Side-chain edits in a nanobody against phosphohistidine phosphatase SixA

The target is the bacterial phosphohistidine phosphatase SixA: MKIYLMQHALAYSAEEDQERALNPEGIEQAKASARGIKKLGLSFDLVMTSPKRRAQQTAALIAEAVRYPYSDILTTEALLPNQSPEEVLEILQKESTDSHILVVSHLPYLENLARELMQGGDIHFENSGLTCFDMSGPRTAILEFHLKATQLAI

The starting binder is a nanobody, numbered sequentially along its chain: QVQLVESGGGLVQPGGSLRLSCAASGFNFDNYKLNWVRQPPGKGLEWVSGILPQLDIETYADSVEGRFTIIRDNDKKMVYLQMTSLKTEDTAVYYCAREPTGRERYGDDSQEVEGQGTQVTVSS

The two are predicted to dock like this:
């Protein structure tokens, strides 16, 4: 089982847009990351996102590039910024051991989830980057790669 | 009885413009991703552009990005393709399509076209 973590792409501030949608730079950033994911030959059995518009937009752009059906994207409040990783870890335990799972979320959530999987340490996430963990146990994983959006775009 | 009816095709010179229209009925339009796909002479279907419901996200094939614009009108149940800077390579039958059912069941290549399409010919 592999879990792929992505922080949503660049979004408007709350003063610029109350819904904090992706800004134009963020849309291009997510499109570039999506092209990189396609070039790596990645595909997903499950795509999960938080209900925040910026995360949903990011997930939809990635899903498009790998032909993951938009209607199959799972939106869950469990991926909101300040949620405990516990619920998502339980969801992962129910998935097939061959599954590839994309999680689009926020800071500090992704930092907390990554720390749980590695049993310590810190990863610095950047907007629209991709971090892959190869699951080694029910709640533990080995970091396989950590790529910025600019490295995906190559 | 899903219906997608394409119109607005024609003969244009290179560098010209056209606007294609797609009238949709028989399904919950507001909840579906809509796509334009095209079939060049002697070739298979090629995805051109998509527009997501409710997220204000438009996507384009590399070959058309910056030249084509997809537009969705949920009130009229219409999707449009505004084409500019047309090239001879854009010659094709253009179809409007909605997103296929689950990828794992039917594969990535199961783009369904329900209409007859509209012919676009770009020639000197």
């Amino acid at each position: 089982m592999k879990i792929y973590l992505m922080q949503h792409a660049l979004a408007y501030s709350a003063e610029e847009d109350q819904e904090r949608a992706l800004n134009p730079e963020g849309i291009e950033q997510a499109k570039a990351s999506a092209r990189g994911i396609k070039k790596l030959g990645l595909s997903f059995d499950l795509v999960m996102t938080s209900p925040k518009r910026r995360a949903q937009q990011t997930a939809a752009l990635i899903a498009e590039a790998v032909r993951y059906p938009y209607s199959d994207i799972l939106t869950t409040e469990a991926l909101l910024p300040n949620q405990s990783p516990e619920e998502v870890l339980e969801i992962l335990q129910k998935e097939s051991t061959d599954s590839h799972i994309l999680v689009v979320s926020h800071l500090p959530y992704l930092e907390n989830l990554a720390r749980e999987l590695m049993q310590g340490g810190d990863i610095h996430f950047e907007n629209s980057g991709l971090t892959c963990f190869d699951m080694s146990g029910p709640r533990t994983a080995i970091l396989e790669f950590h790529l910025k959006a600019t490295q995906l775009a190559i | 009885q899903v219906q997608l009816v394409e119109s607005g095709g024609g003969l244009v010179q290179p560098g010209g413009s056209l606007r294609l229209s797609c009238a949709a009925s028989g399904f919950n339009f507001d909840n579906y991703k809509l796509n334009w796909v095209r079939q060049p002479p002697g070739k298979g279907l090629e995805w051109v552009s998509g527009i997501l419901p409710q997220l204000d996200i438009e996507t384009y094939a590399d070959s058309v990005e910056g030249r084509f614009t997809i537009i969705r009108d949920n009130d009229k149940k219409m999707v449009y393709l505004q084409m500019t800077s047309l090239k001879t390579e854009d010659t094709a039958v253009y179809y409007c399509a909605r997103e296929p059912t689950g990828r794992e069941r039917y594969g990535d290549d199961s783009q369904e076209v329900e209409g007859q399409g509209t012919q676009v010919t770009v020639s000197s």

All structures and binding changes described here are computed predictions, not measurements.

The first variant carries the binder edit Ile57Val, and its predicted affinity falls below that of the starting design. Ile57 rests against the target's Gln57 and Leu61, whereas with valine the binder has no reliably modeled position on the target. Valine is only one carbon smaller, so this patch probably needs the full reach of isoleucine. The starting design remains the parent, meaning the best design so far, on which each new edit is made.

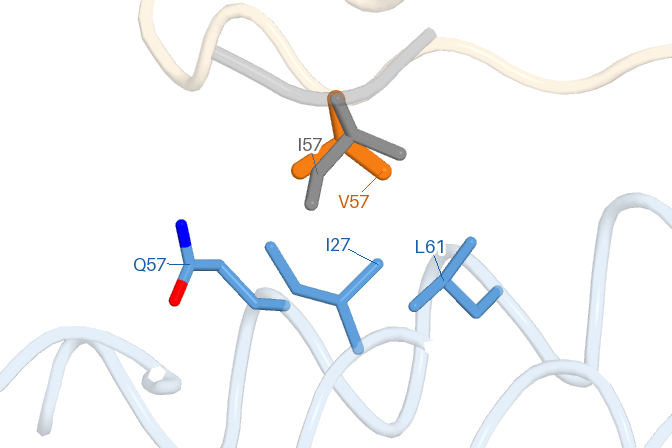
Ile57Val, with the old side chain in gray, the new one in orange, and target residues Ile27, Gln57 and Leu61 in blue. In every panel, a dashed line is a polar contact in that particular model; the discussion ignores those that don't recur across predictions.

The predicted outcome of Leu55Gln is a loss of binding. The binder's Leu55 makes backbone hydrogen bonds to the target's Arg53 and Gln57 and nestles against target residues Gln56, Gln57 and Tyr70. With glutamine, no convincing complex emerges. A polar amide is likely a poor substitute for a hydrophobic group in this setting, and the parent keeps leucine.

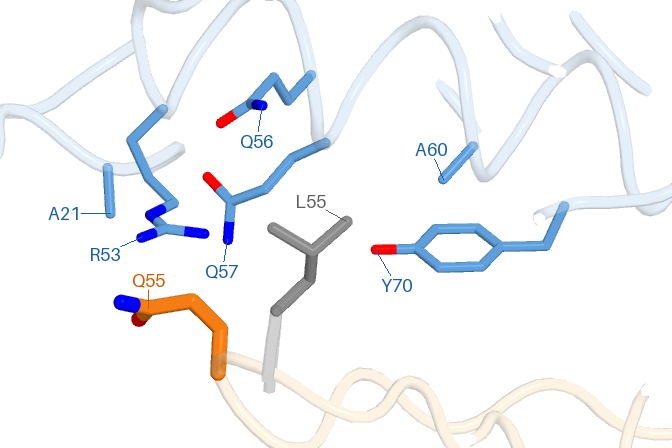
Leu55Gln among target residues including Arg53, Gln56, Gln57 and Tyr70.

Modeling suggests that Leu55Tyr/Arg103Gly loosens binding relative to the parent. The binder's placement becomes uncertain. Tyrosine may be too bulky for the leucine site, while glycine removes a side chain that lies against the target's Tyr68 and Pro69. Either edit could be responsible, and neither is kept.

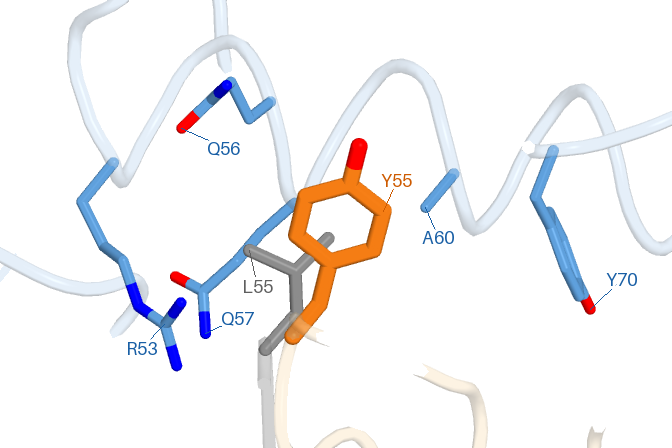
Leu55Tyr beside target residues Arg53, Gln56, Gln57, Ala60 and Tyr70.

With Asp108Glu, the binder is predicted to hold the target about as firmly as before. Asp108 only grazes the target's Arg67, and glutamate finds no lasting partner. The binder's Arg103 also loses its contact with the target's Tyr68, so both contacts appear to matter little. The parent stays as it is.

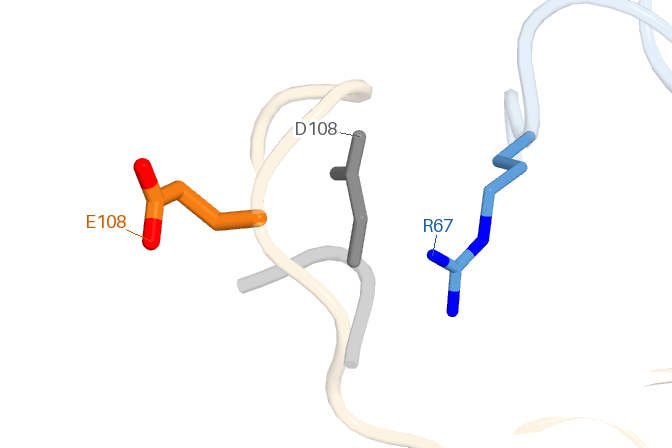
Asp108Glu near the target's Arg67.

What Gln54Lys produces is much tighter predicted binding. Gln54 makes a backbone hydrogen bond to the target's Arg53, yet the lysine has no persistent contact with the target. Elsewhere, the binder's Glu99 gains a hydrogen bond to the target's Ser71. That bond may help, but the contacts do not readily explain so large a gain. This variant becomes the parent.

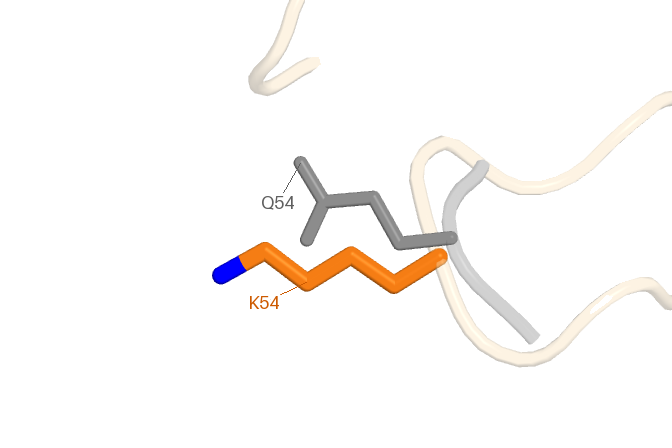
Gln54Lys, with no target residue close enough to be drawn.

Once Leu52Ile is introduced, the predicted interaction persists at about the same strength. Leucine touches the target's Tyr70, and isoleucine reaches the target's Ala60 as well. The binder's Lys33 now leans on the target's Glu64, and binder residues Pro53 and Lys54 gain backbone hydrogen bonds to target residues Tyr70 and Arg53, respectively. Added contacts need not make a better design, and the edit is not carried forward.

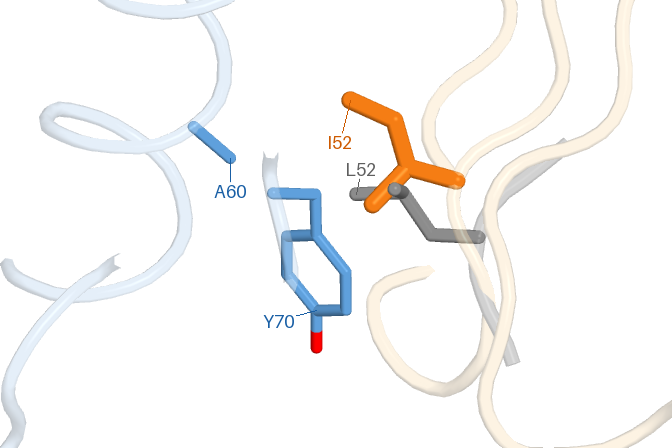
Leu52Ile beside the target's Ala60 and Tyr70.

For Arg105Met, predicted affinity is essentially flat. The arginine has no stable partner in this parent, and methionine merely brushes the target's Pro69. Trading a charge for a hydrophobic group probably matters little when neither engages the target closely. The parent retains arginine.

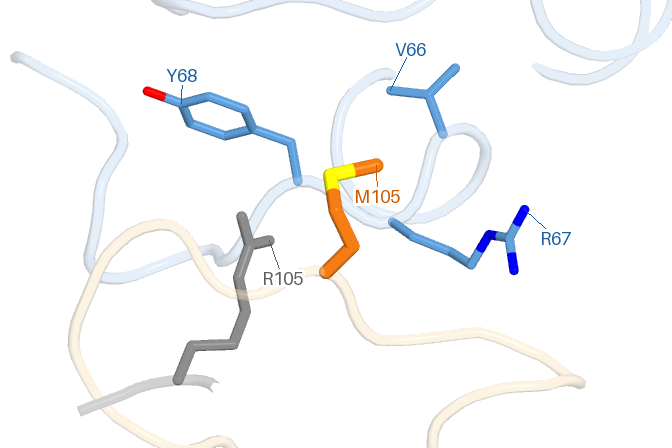
Arg105Met, with the old binder laid onto the new pose, near target residues Val66, Arg67 and Tyr68.

The outcome of Leu55Tyr/Gln111Glu is a large loss of predicted binding, and the parent is unchanged. The complex can no longer be modeled with confidence. The binder's Gln111 only skims the target's Arg67, whereas Leu55 is closely packed. Suspicion therefore falls on the tyrosine, which also appears in the earlier paired variant, although neither variant isolates it.

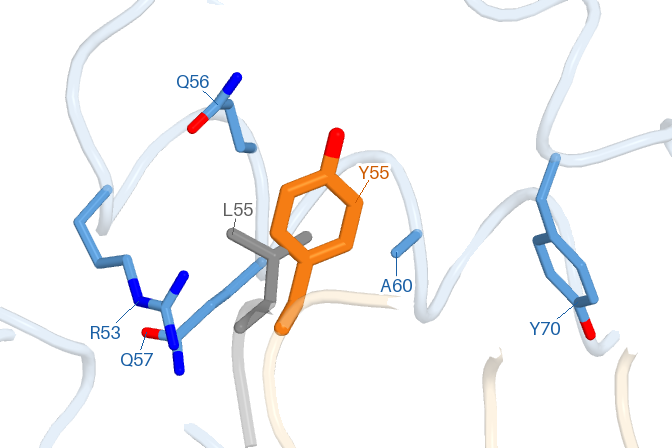
Leu55Tyr with target residues Arg53, Gln56, Gln57, Ala60 and Tyr70.

The modeled complex suggests that Pro100Ser tightens binding. Proline makes no consistent contact, and serine only just reaches the target's Pro69, which hardly accounts for the gain. One possibility is that removing proline's rigid ring lets the loop settle better around the binder's Glu99, which sits against the target's Pro69 and Tyr70. The new parent carries Gln54Lys/Pro100Ser.

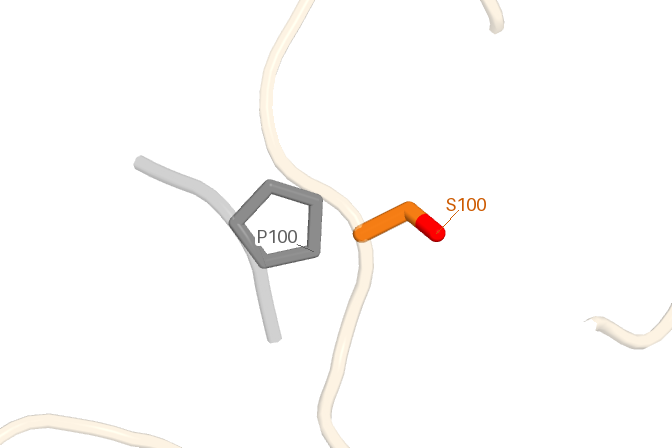
Pro100Ser, with no target residue near enough to show.

With Leu52Ile, now made on this parent, the binder is expected to hold the target less firmly. Isoleucine again adds the target's Ala60 to the contact with Tyr70. The binder's Lys54 gains a backbone hydrogen bond to the target's Arg53, and the binder's Thr59 a hydrogen bond to the target's Glu64. These gains do not explain the decline. The same edit is neutral in the earlier parent, so its effect seems to depend on the surrounding sequence. Leucine stays.

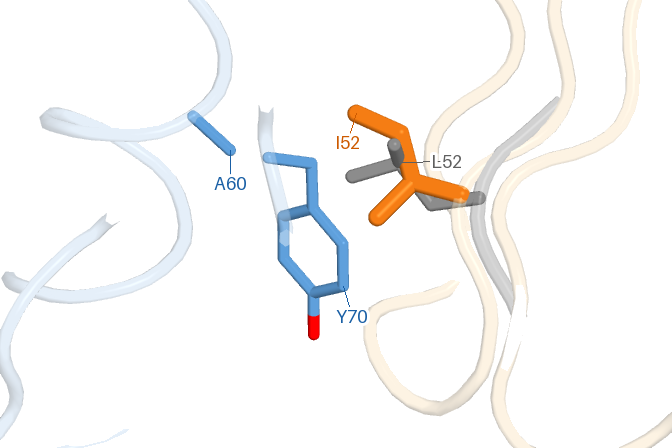
Leu52Ile next to target residues Ala60 and Tyr70.

What Leu55Val produces is far weaker predicted binding, so it is set aside. Leucine's fit against the target's Gln56, Gln57 and Tyr70 gives way to a poorly defined complex. Valine is hydrophobic too, but it is shorter and branches closer to the backbone. Taken with the glutamine and tyrosine variants, this suggests that the site needs leucine's shape as well as its nonpolar character.

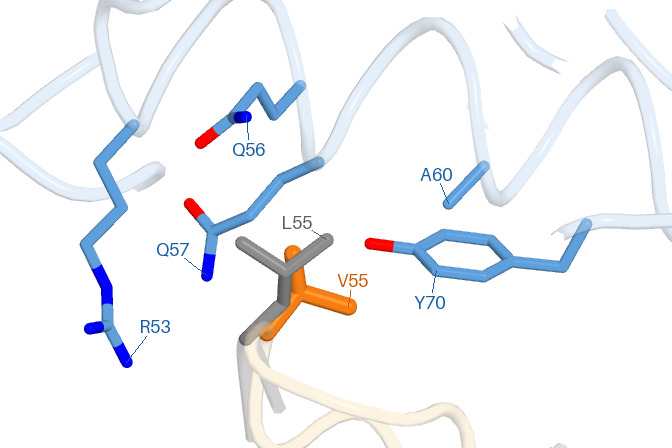
Leu55Val among target residues Arg53, Gln56, Gln57, Ala60 and Tyr70.

Once Leu55Val/Arg105Ser is introduced, the predicted interaction weakens sharply. Again the binder has no dependable placement. Its Arg105 makes only glancing contact with the target's Arg67 in the parent, and Leu55Val alone already causes a large loss. The valine is thus a sufficient explanation, and serine does not rescue it. Both edits are dropped.

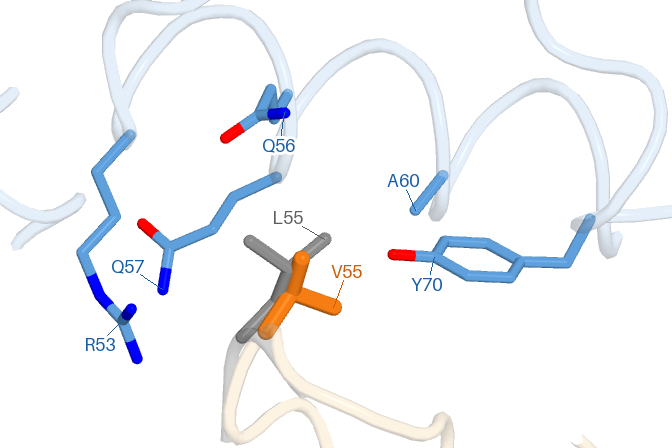
Leu55Val, from the paired edits, beside target residues including Arg53, Gln57 and Tyr70.

For Asp109Glu, computed affinity stays about level. The binder's Asp109 forms a salt bridge with the target's Arg67 in the starting design but scarcely meets it in the current parent. The longer glutamate keeps the charge and holds no regular contact, so there is apparently little to gain or lose. The parent keeps aspartate.

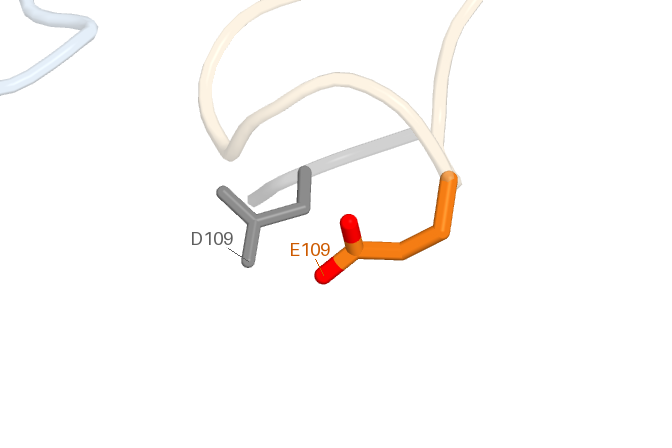
Asp109Glu, with the old binder laid onto the new pose and no target residue close enough to be drawn.

The outcome of Thr101Tyr is a steep loss of predicted binding. Threonine lightly touches the target's Ser71, and tyrosine presses against it more fully. Elsewhere, however, the binder's Trp47 loses its packing against the target's Glu64, and the binder's Glu65 loses its salt bridge to the target's Lys31. The large ring may improve a local contact at the cost of shifting the whole binder. The edit is not kept.

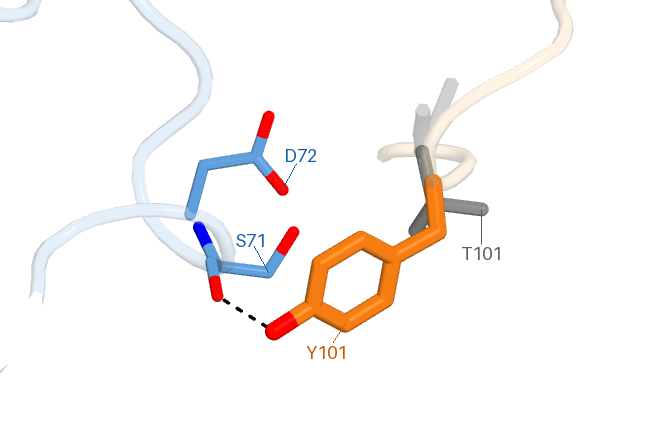
Thr101Tyr beside the target's Ser71 and Asp72.

Modeling suggests that Lys33Ser greatly loosens binding. The binder's Lys33 forms a salt bridge with the target's Glu64, and with serine no well-defined complex is found. Serine has neither the charge nor the length to replace lysine, which points to this ion pair as an anchor. The parent retains Lys33.

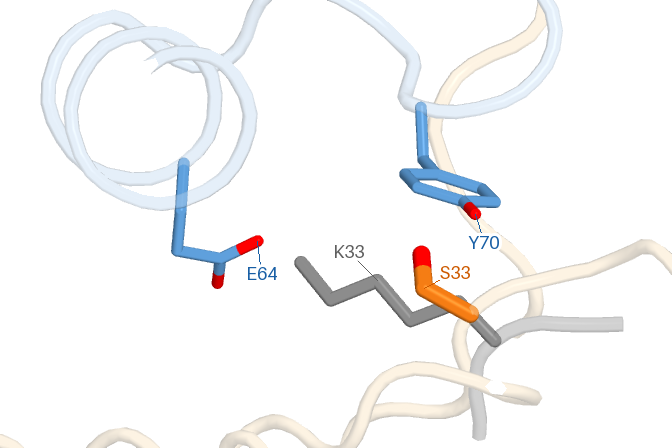
Lys33Ser near the target's Glu64 and Tyr70.

With Ser100Lys/Thr101His, the binder is predicted to hold the target more firmly. At binder position 100, a faint contact with the target's Pro69 is exchanged for a faint one with the target's Ser71. At position 101, histidine settles against that same serine, which threonine only grazes. Its ring is smaller than tyrosine's and may fit without displacing the binder, but neither edit is tested alone, so the gain belongs to the pair. Both are kept.

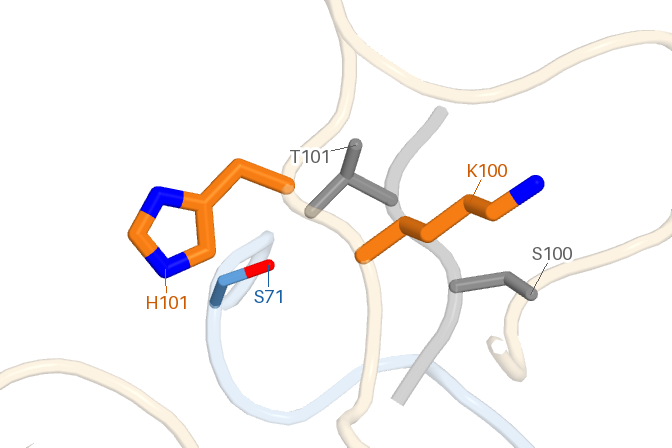
Ser100Lys/Thr101His beside the target's Ser71.

This last variant is the best overall. It differs from the start by Gln54Lys/Pro100Lys/Thr101His, has a confidently modeled interface, and is predicted to bind far better than the starting design.

Its sequence is: QVQLVESGGGLVQPGGSLRLSCAASGFNFDNYKLNWVRQPPGKGLEWVSGILPKLDIETYADSVEGRFTIIRDNDKKMVYLQMTSLKTEDTAVYYCAREKHGRERYGDDSQEVEGQGTQVTVSS

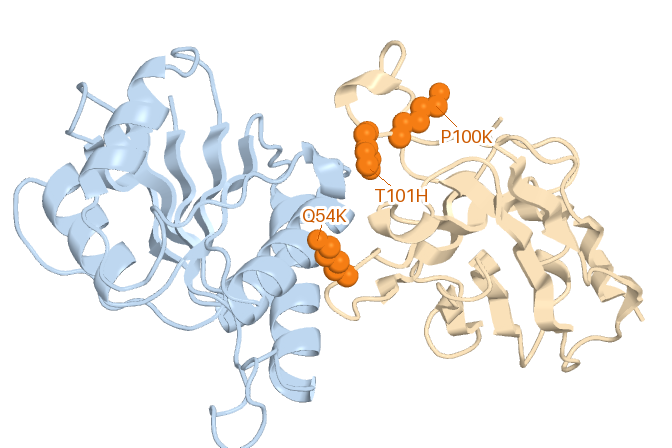
The whole final complex, with the target in pale blue, the binder in pale orange, and the side chains that differ from the start as orange spheres.

Against SixA, the predictions favor a binder with closely fitted hydrophobic side chains. Leu55 covers the target's Gln56, Gln57 and Tyr70, Ile57 lies on the target's Gln57 and Leu61, and Leu52 and Pro53 also meet the target's Tyr70. Complementary charges surround this patch. The best supported is the binder's long, positive Lys33, paired with the target's Glu64. The binder's acidic Asp56 and Glu65 pair with the target's Arg53 and Lys31, though no edit tests them.

In the binder's long loop, the favored arrangement has Glu99 hydrogen-bonded to the backbone of the target's Tyr70 and Ser71, no proline at position 100, and Lys100 together with His101 beside the target's Ser71. Lysine is also preferred to glutamine at binder position 54, despite lacking a steady contact. The predictions argue against shortening Ile57, replacing Lys33 with a small neutral residue, putting tyrosine at position 101, or exchanging Leu55 for a smaller, polar or, probably, bulkier side chain.